# A nanobody against a DUF5615 domain-containing protein

The target is a DUF5615 domain-containing protein from a Thermoproteota archaeon: MKVLTVGDLGIRGADDEEVLEAAAGLRVPLLSLDVKDFSRLHVSWLNGRMAHFGIILVSTKSLRILGPGGVAARVVEVLGWYRGQTGWVHYV

The starting nanobody, numbered sequentially rather than by an antibody scheme: QVQLVESGGGLVQAGGSLRLSCAASGSISDFGILGWYRQAPGKQRELVAAIILEDDTFYADSVKGRFTLSRDNAKNTVYLQMNSLKPEDTAVYYCNVMGSGPYWGQGTQVTVSS

This is the structural model for those sequences.
Amino acid sequence: MKVLTVGDLGIRGADDEEVLEAAAGLRVPLLSLDVKDFSRLHVSWLNGRMAHFGIILVSTKSLRILGPGGVAARVVEVLGWYRGQTGWVHYV
Amino acid sequence: QVQLVESGGGLVQAGGSLRLSCAASGSISDFGILGWYRQAPGKQRELVAAIILEDDTFYADSVKGRFTLSRDNAKNTVYLQMNSLKPEDTAVYYCNVMGSGPYWGQGTQVTVSS
């Protein structure tokens, strides 16, 4: 089970489209706290008929409530729900 | 989890209007992307219109100026007002909230005759 985070690939500081392109090139979902920008980017890609392999968006509120372990457990569950699908977004 | 049910489709003459409804079983006020999609026979499903993060809206070029999104948070319902309908708008229309799961509903058929 693989999920890309911005920090995992040493691409911190890259713009959000570069990050999503990297995740798509690796054929893995993207996990991010930047809920607003990736929501908008997803719609832009959908309109342009470009595909990615999933985006999981975690609010900072959810991270505070669930903690890193709780978020990780939720991510595993979400990846199971969307197994084999492309172009989805899920909010935690 | 939110479940969504589409209604309001039908047969209408070109130039006419229809209003589609998307009723939710839970709160829609906190979701990121509320969208209407359509699929014509033999074509892939395409995005028609969306509300992004409560207030940004998107309209496909083919419907801009003719279709209007709105929502009623008290009723947990999203509406798509379709005016100046054309035969090429004929399709099954689906609503979806991103993050509601991997399922699509049955949709509502819109047929626009010449």

All structures, and every call on whether a mutation strengthens, weakens or preserves binding, are computed rather than measured.

## The CDR2 salt bridge

The binder with D56S is a weaker predicted hit than the starting design. In CDR2, D56 lies against R40 on a target helix and forms a salt bridge with it. Serine is shorter and uncharged, and the mutant cannot be placed reliably, so the charge pair probably helps.

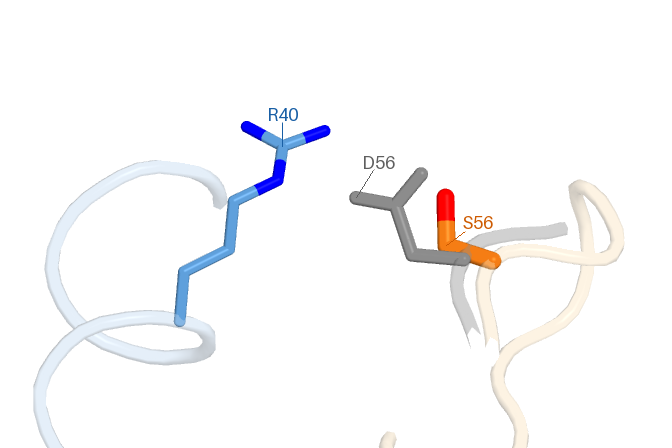
D56S laid onto the starting pose beside target R40, with the old side chain gray, the new one orange and the target blue. These views use one predicted model apiece and draw its polar contacts as dashes; a bond that most other predictions lack is treated as absent in the text.

## CDR1 and CDR3 around target Y91

Carrying G32V and P102L, the binder is predicted to bind far worse than the start. G32 in CDR1 only grazes target Y91, as P102 in CDR3 does target Q85. With larger hydrophobic residues at both positions, no convincing complex emerges, and either could be responsible.

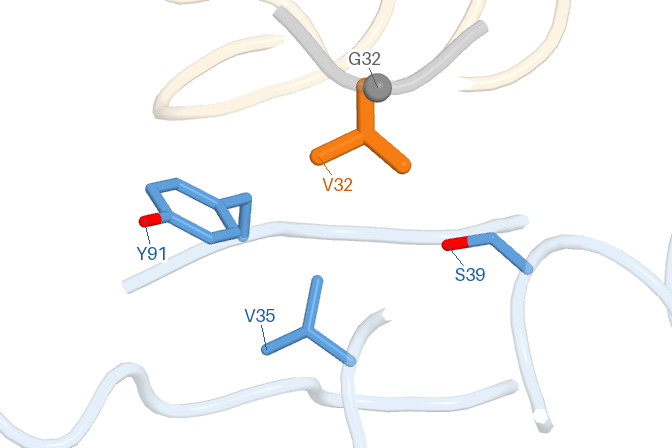
G32V with target V35, S39 and Y91.

Computationally, G32A alone compares unfavorably with the start. Adding just a methyl group near target Y91 leaves the binding mode uncertain, which glycine's faint contact does not explain.

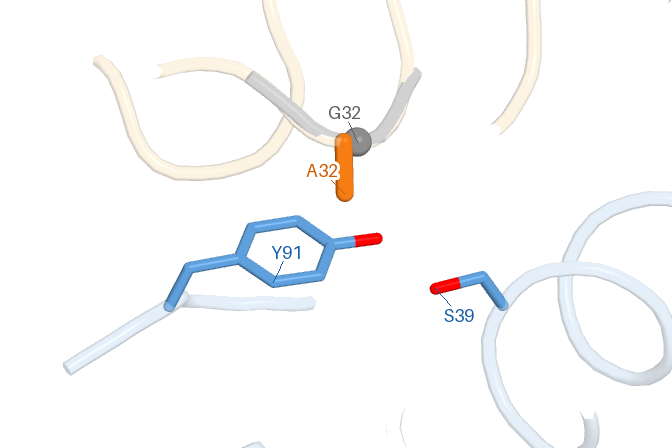
G32A beside target S39 and Y91.

The binder with F31H and P102S is a far stronger predicted hit and becomes the current lead. F31 has no stable contact, whereas H31 brushes target Y91; S102 gives up proline's light touch on target Q85. Binder G99 also gains a backbone-to-backbone hydrogen bond with Y91, which sits in a strand. CDR3 may settle better against that strand, though neither mutation can take the credit alone.

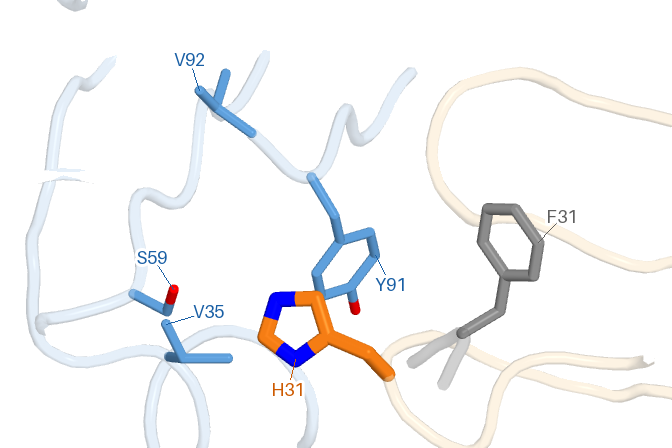
F31H with target V35, S59, Y91 and V92.

## The helical face around target V43

Carrying I33H, the binder is expected to bind far worse than the current lead. I33 in CDR1 rests on target V43, a natural hydrophobic pairing. The mutant has no dependable pose, suggesting that a polar ring suits this spot poorly.

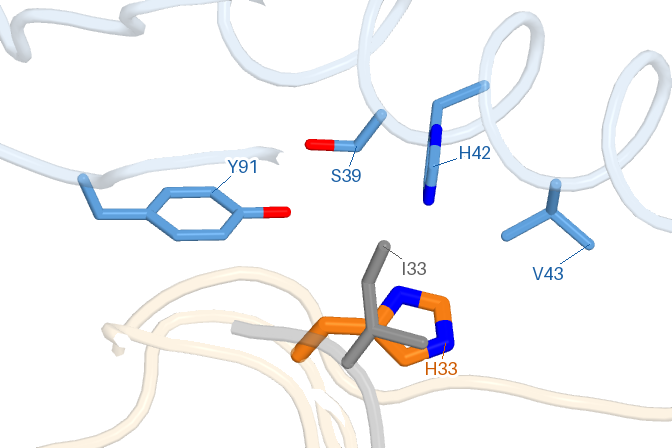
I33H among target S39, H42, V43 and Y91.

In the calculations, F58L compares very unfavorably with the current lead. The F58 ring in CDR2 lies across target V43 and N47, while the leucine mutant finds no clear placement. Hydrophobicity alone is apparently not enough here.

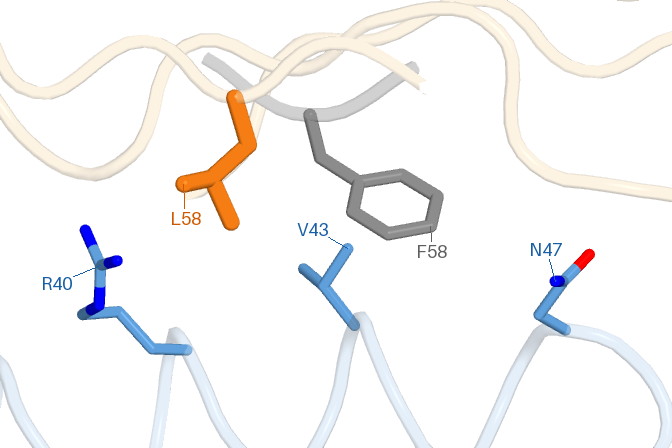
F58L near target R40, V43 and N47.

The F58D mutant is a weaker predicted hit than the current lead. Aspartate still meets target V43 but loses N47. Elsewhere, binder I33 picks up target H42, and framework L47 leaves target L46. The lost contacts, or a charge placed against valine, may account for the drop.

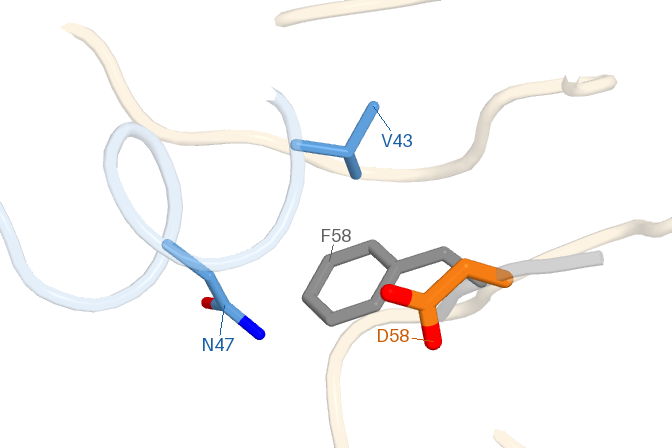
F58D against target V43 and N47.

## CDR3 along the target strand

Carrying M98E, the binder is predicted to bind better and becomes the current lead. M98 sits against V89 in the target strand; glutamate keeps that contact and adds a hydrogen bond to target H42. Its aliphatic stem and polar tip seem to suit these neighbors, outweighing the loss of framework Y37's contact with target L46.

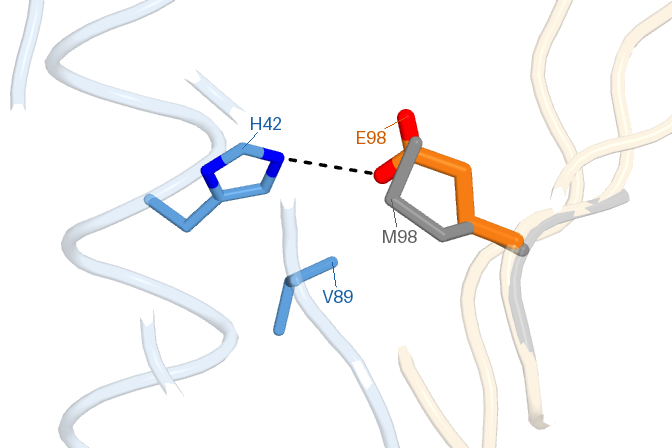
M98E with target H42 and V89.

Computationally, G101Y compares unfavorably with the current lead. G101 in CDR3 skims target Y82 and H90, whereas tyrosine finds no lasting partner. The ring adds no packing and may disturb a loop shape that glycine allows.

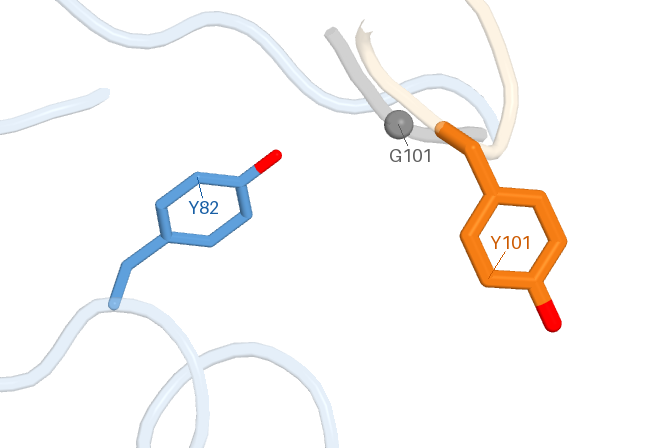
G101Y near target Y82.

## CDR2 and neighboring loops on the helix

The binder with F58S is a comparable predicted hit, and the current lead keeps F58. Serine replaces the ring's packing against target V43 and N47 with a hydrogen bond to N47, while binder L53 loses target Y91. An aromatic ring thus seems dispensable if N47 is engaged another way, which neither leucine nor aspartate is seen to achieve.

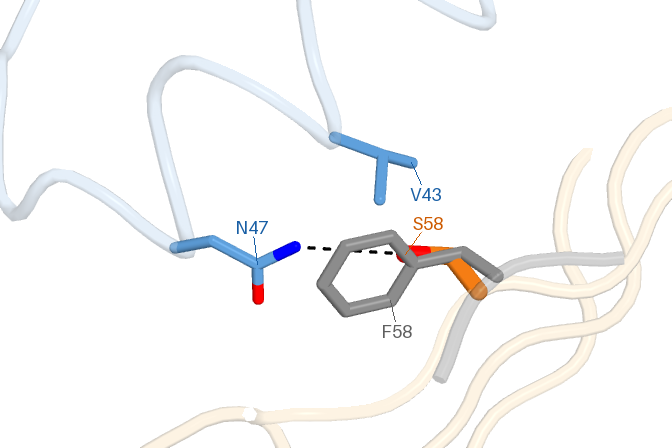
F58S beside target V43 and N47.

Carrying L53T and E98P, the binder is predicted to bind far worse than the current lead. L53 in CDR2 spans target V35, K36, S39 and Y91, and E98 engages target H42 and V89. The mutant has no credible docked arrangement. Threonine's shorter reach could matter, as could proline's constrained backbone and missing carboxylate.

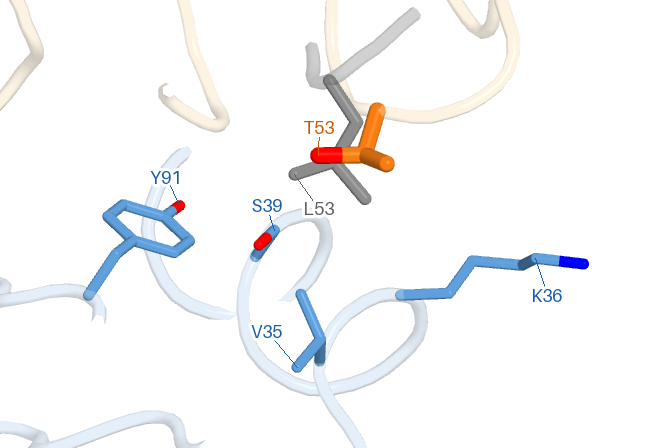
L53T among target V35, K36, S39 and Y91.

As modelled, H31F with L53F compares unfavorably with the current lead. F31 loses histidine's light contact with target Y91. F53 keeps target V35, K36 and Y91 but misses S39. Both positions lose something, and their effects cannot be separated.

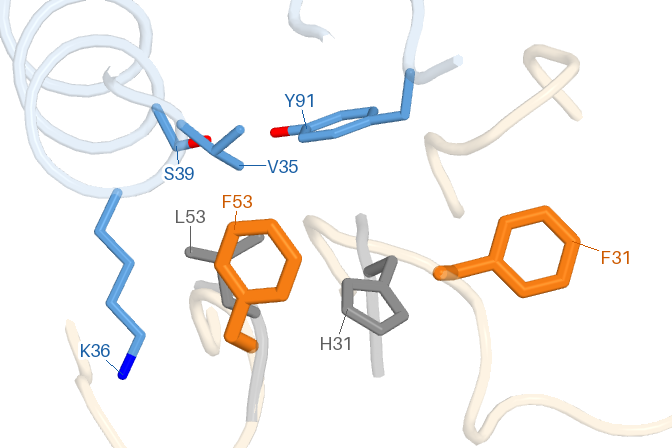
L53F and H31F with target V35, K36, S39 and Y91.

The binder with I52F and D56N is a far weaker predicted hit than the current lead. I52 nestles against target S39, R40 and V43, and D56 pairs with R40. The mutant cannot be positioned with confidence. A ring may crowd the helix, while the neutral amide cannot keep the salt bridge.

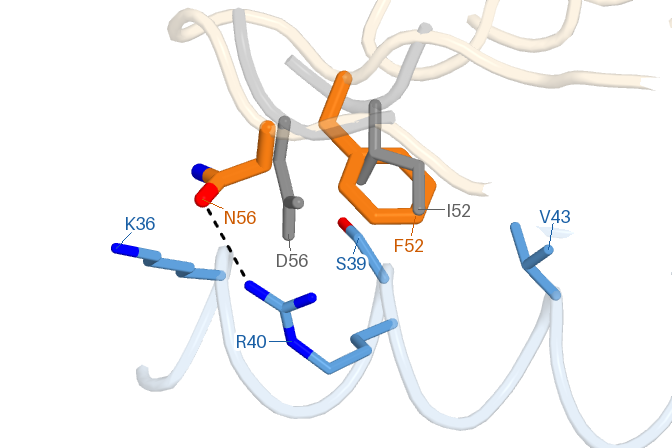
I52F and D56N with target K36, S39, R40 and V43.

Carrying L53F and S100Y, the binder is expected to bind like the current lead, and neither mutation is kept. F53 holds target V35 and Y91 but lets go of K36 and S39. In CDR3, S100 only skims target H90 and Y91, whereas Y100 packs against Y91; binder E98 also gains packing on target H42. Gains and losses may cancel.

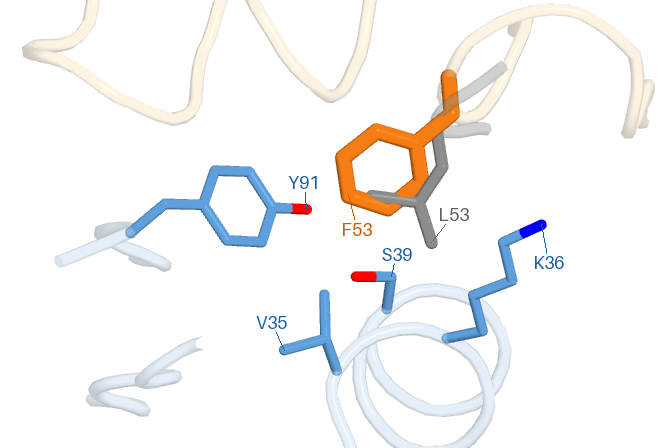
L53F among target V35, K36, S39 and Y91.

## The loops around target V35 and Y91

Computationally, G32N compares favorably and becomes the current lead. Like glycine, N32 only grazes target Y91, but its neighbor H31 now packs against target V35 and Y91. The benefit looks indirect. Asparagine adopts glycine-like backbone angles more readily than alanine or valine, which could explain the contrast, although those were tried in the starting background.

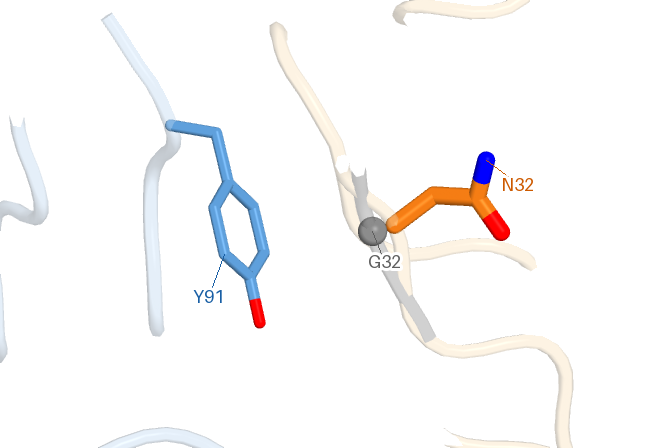
G32N beside target Y91.

The binder with H31F and L53R is a far weaker predicted hit than the current lead. F31 loses histidine's packing on target V35 and Y91. R53 retains target V35 and K36 but loses S39 and Y91, and brings a positive charge near that lysine. Binder N32 gains packing on Y91, apparently too little to compensate.

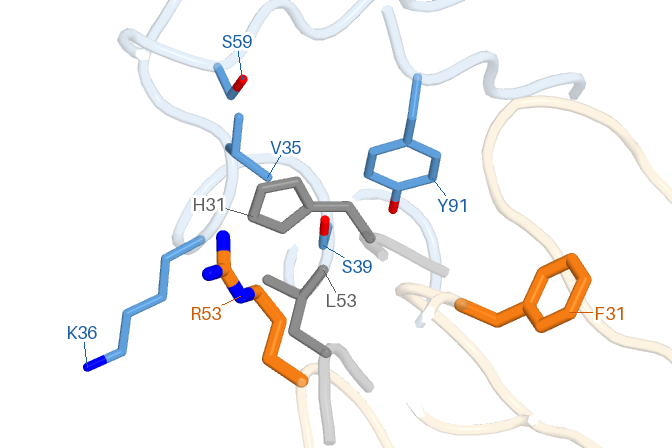
L53R and H31F with target V35, K36, S39, S59 and Y91.

Carrying S100R, the binder is predicted to bind worse than the current lead. In that lead, S100 hydrogen-bonds to the backbone of target Y91; arginine merely brushes target R74, W81, H90 and Y91. Binder N32 gains packing on Y91, but H31 loses its packing on V35 and Y91, and framework L47 leaves target L46. A well-placed hydrogen bond seems worth more than glancing contacts.

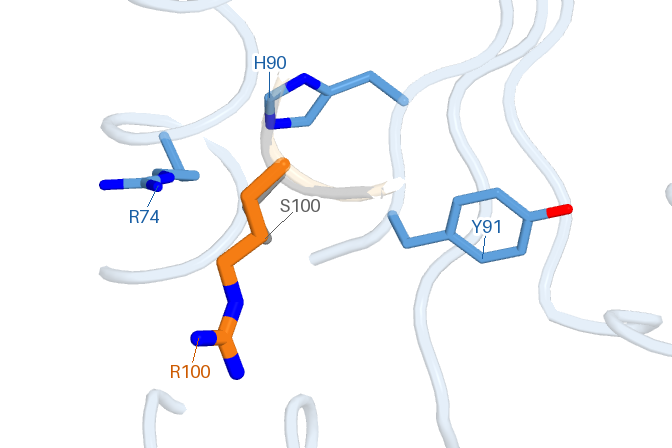
S100R near target R74, H90 and Y91.

In the calculations, I33L with S100F compares very unfavorably with the current lead. Leucine keeps target V43 but exchanges S39 for Y91. F100 loses the hydrogen bond to Y91's backbone and only skims target W81, H90 and Y91. Either change may be costly, despite a new salt bridge between binder D30 and target K61.

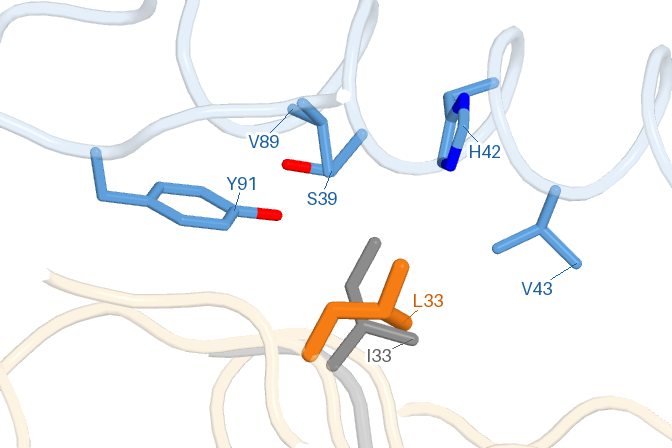
I33L among target S39, H42, V43, V89 and Y91.

## The edge of CDR2

The T57I mutant is a weaker predicted hit than the current lead. Neither residue makes a steady contact with the target. Even so, binder H31 loses its packing on target V35 and Y91, and framework L47 leaves target L46, while binder N32 gains packing on Y91. The contacts do not show how position 57 causes this.

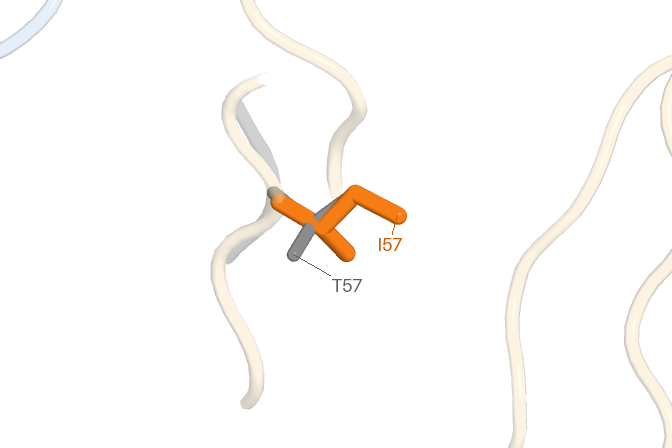
T57I, with no target residue close enough to draw.

## The interface as a whole

The best design carries F31H, G32N, M98E and P102S, has a confidently modelled interface, and is predicted to bind far better than the start: QVQLVESGGGLVQAGGSLRLSCAASGSISDHNILGWYRQAPGKQRELVAAIILEDDTFYADSVKGRFTLSRDNAKNTVYLQMNSLKPEDTAVYYCNVEGSGSYWGQGTQVTVSS

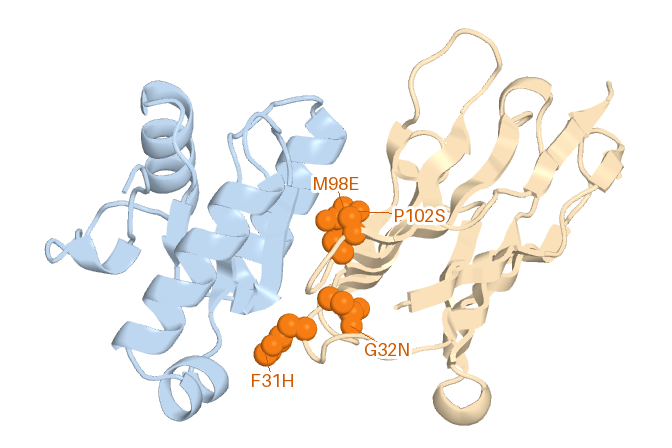
The final complex, with the target pale blue, the binder pale orange and side chains that differ from the start as orange spheres.

On the target's helical face, the predictions favor aliphatic packing: binder I33 and I52 against target S39 and V43, and L53 across V35, K36, S39 and the nearby Y91. Binder position 58 does best engaging target N47, through phenylalanine or serine. Framework Y37 and L47 cover target L46, while the binder's acidic D56 and E46 pair with target R40 and R49.

Around the strand, they favor H31 against target V35 and Y91, with asparagine beside it at 32, and the small G99 and S100 hydrogen-bonding to Y91's backbone. Glutamate is preferred to methionine at 98, against target V89, although its hydrogen bond to H42 is not seen in the final model.

The predictions argue against removing the charge at binder position 56, and against alanine at 32, histidine at 33, isoleucine at 57, leucine or aspartate at 58, arginine at 100 and tyrosine at 101. Even positions that scarcely meet the target need care, since changing them can shift the contacts of other residues.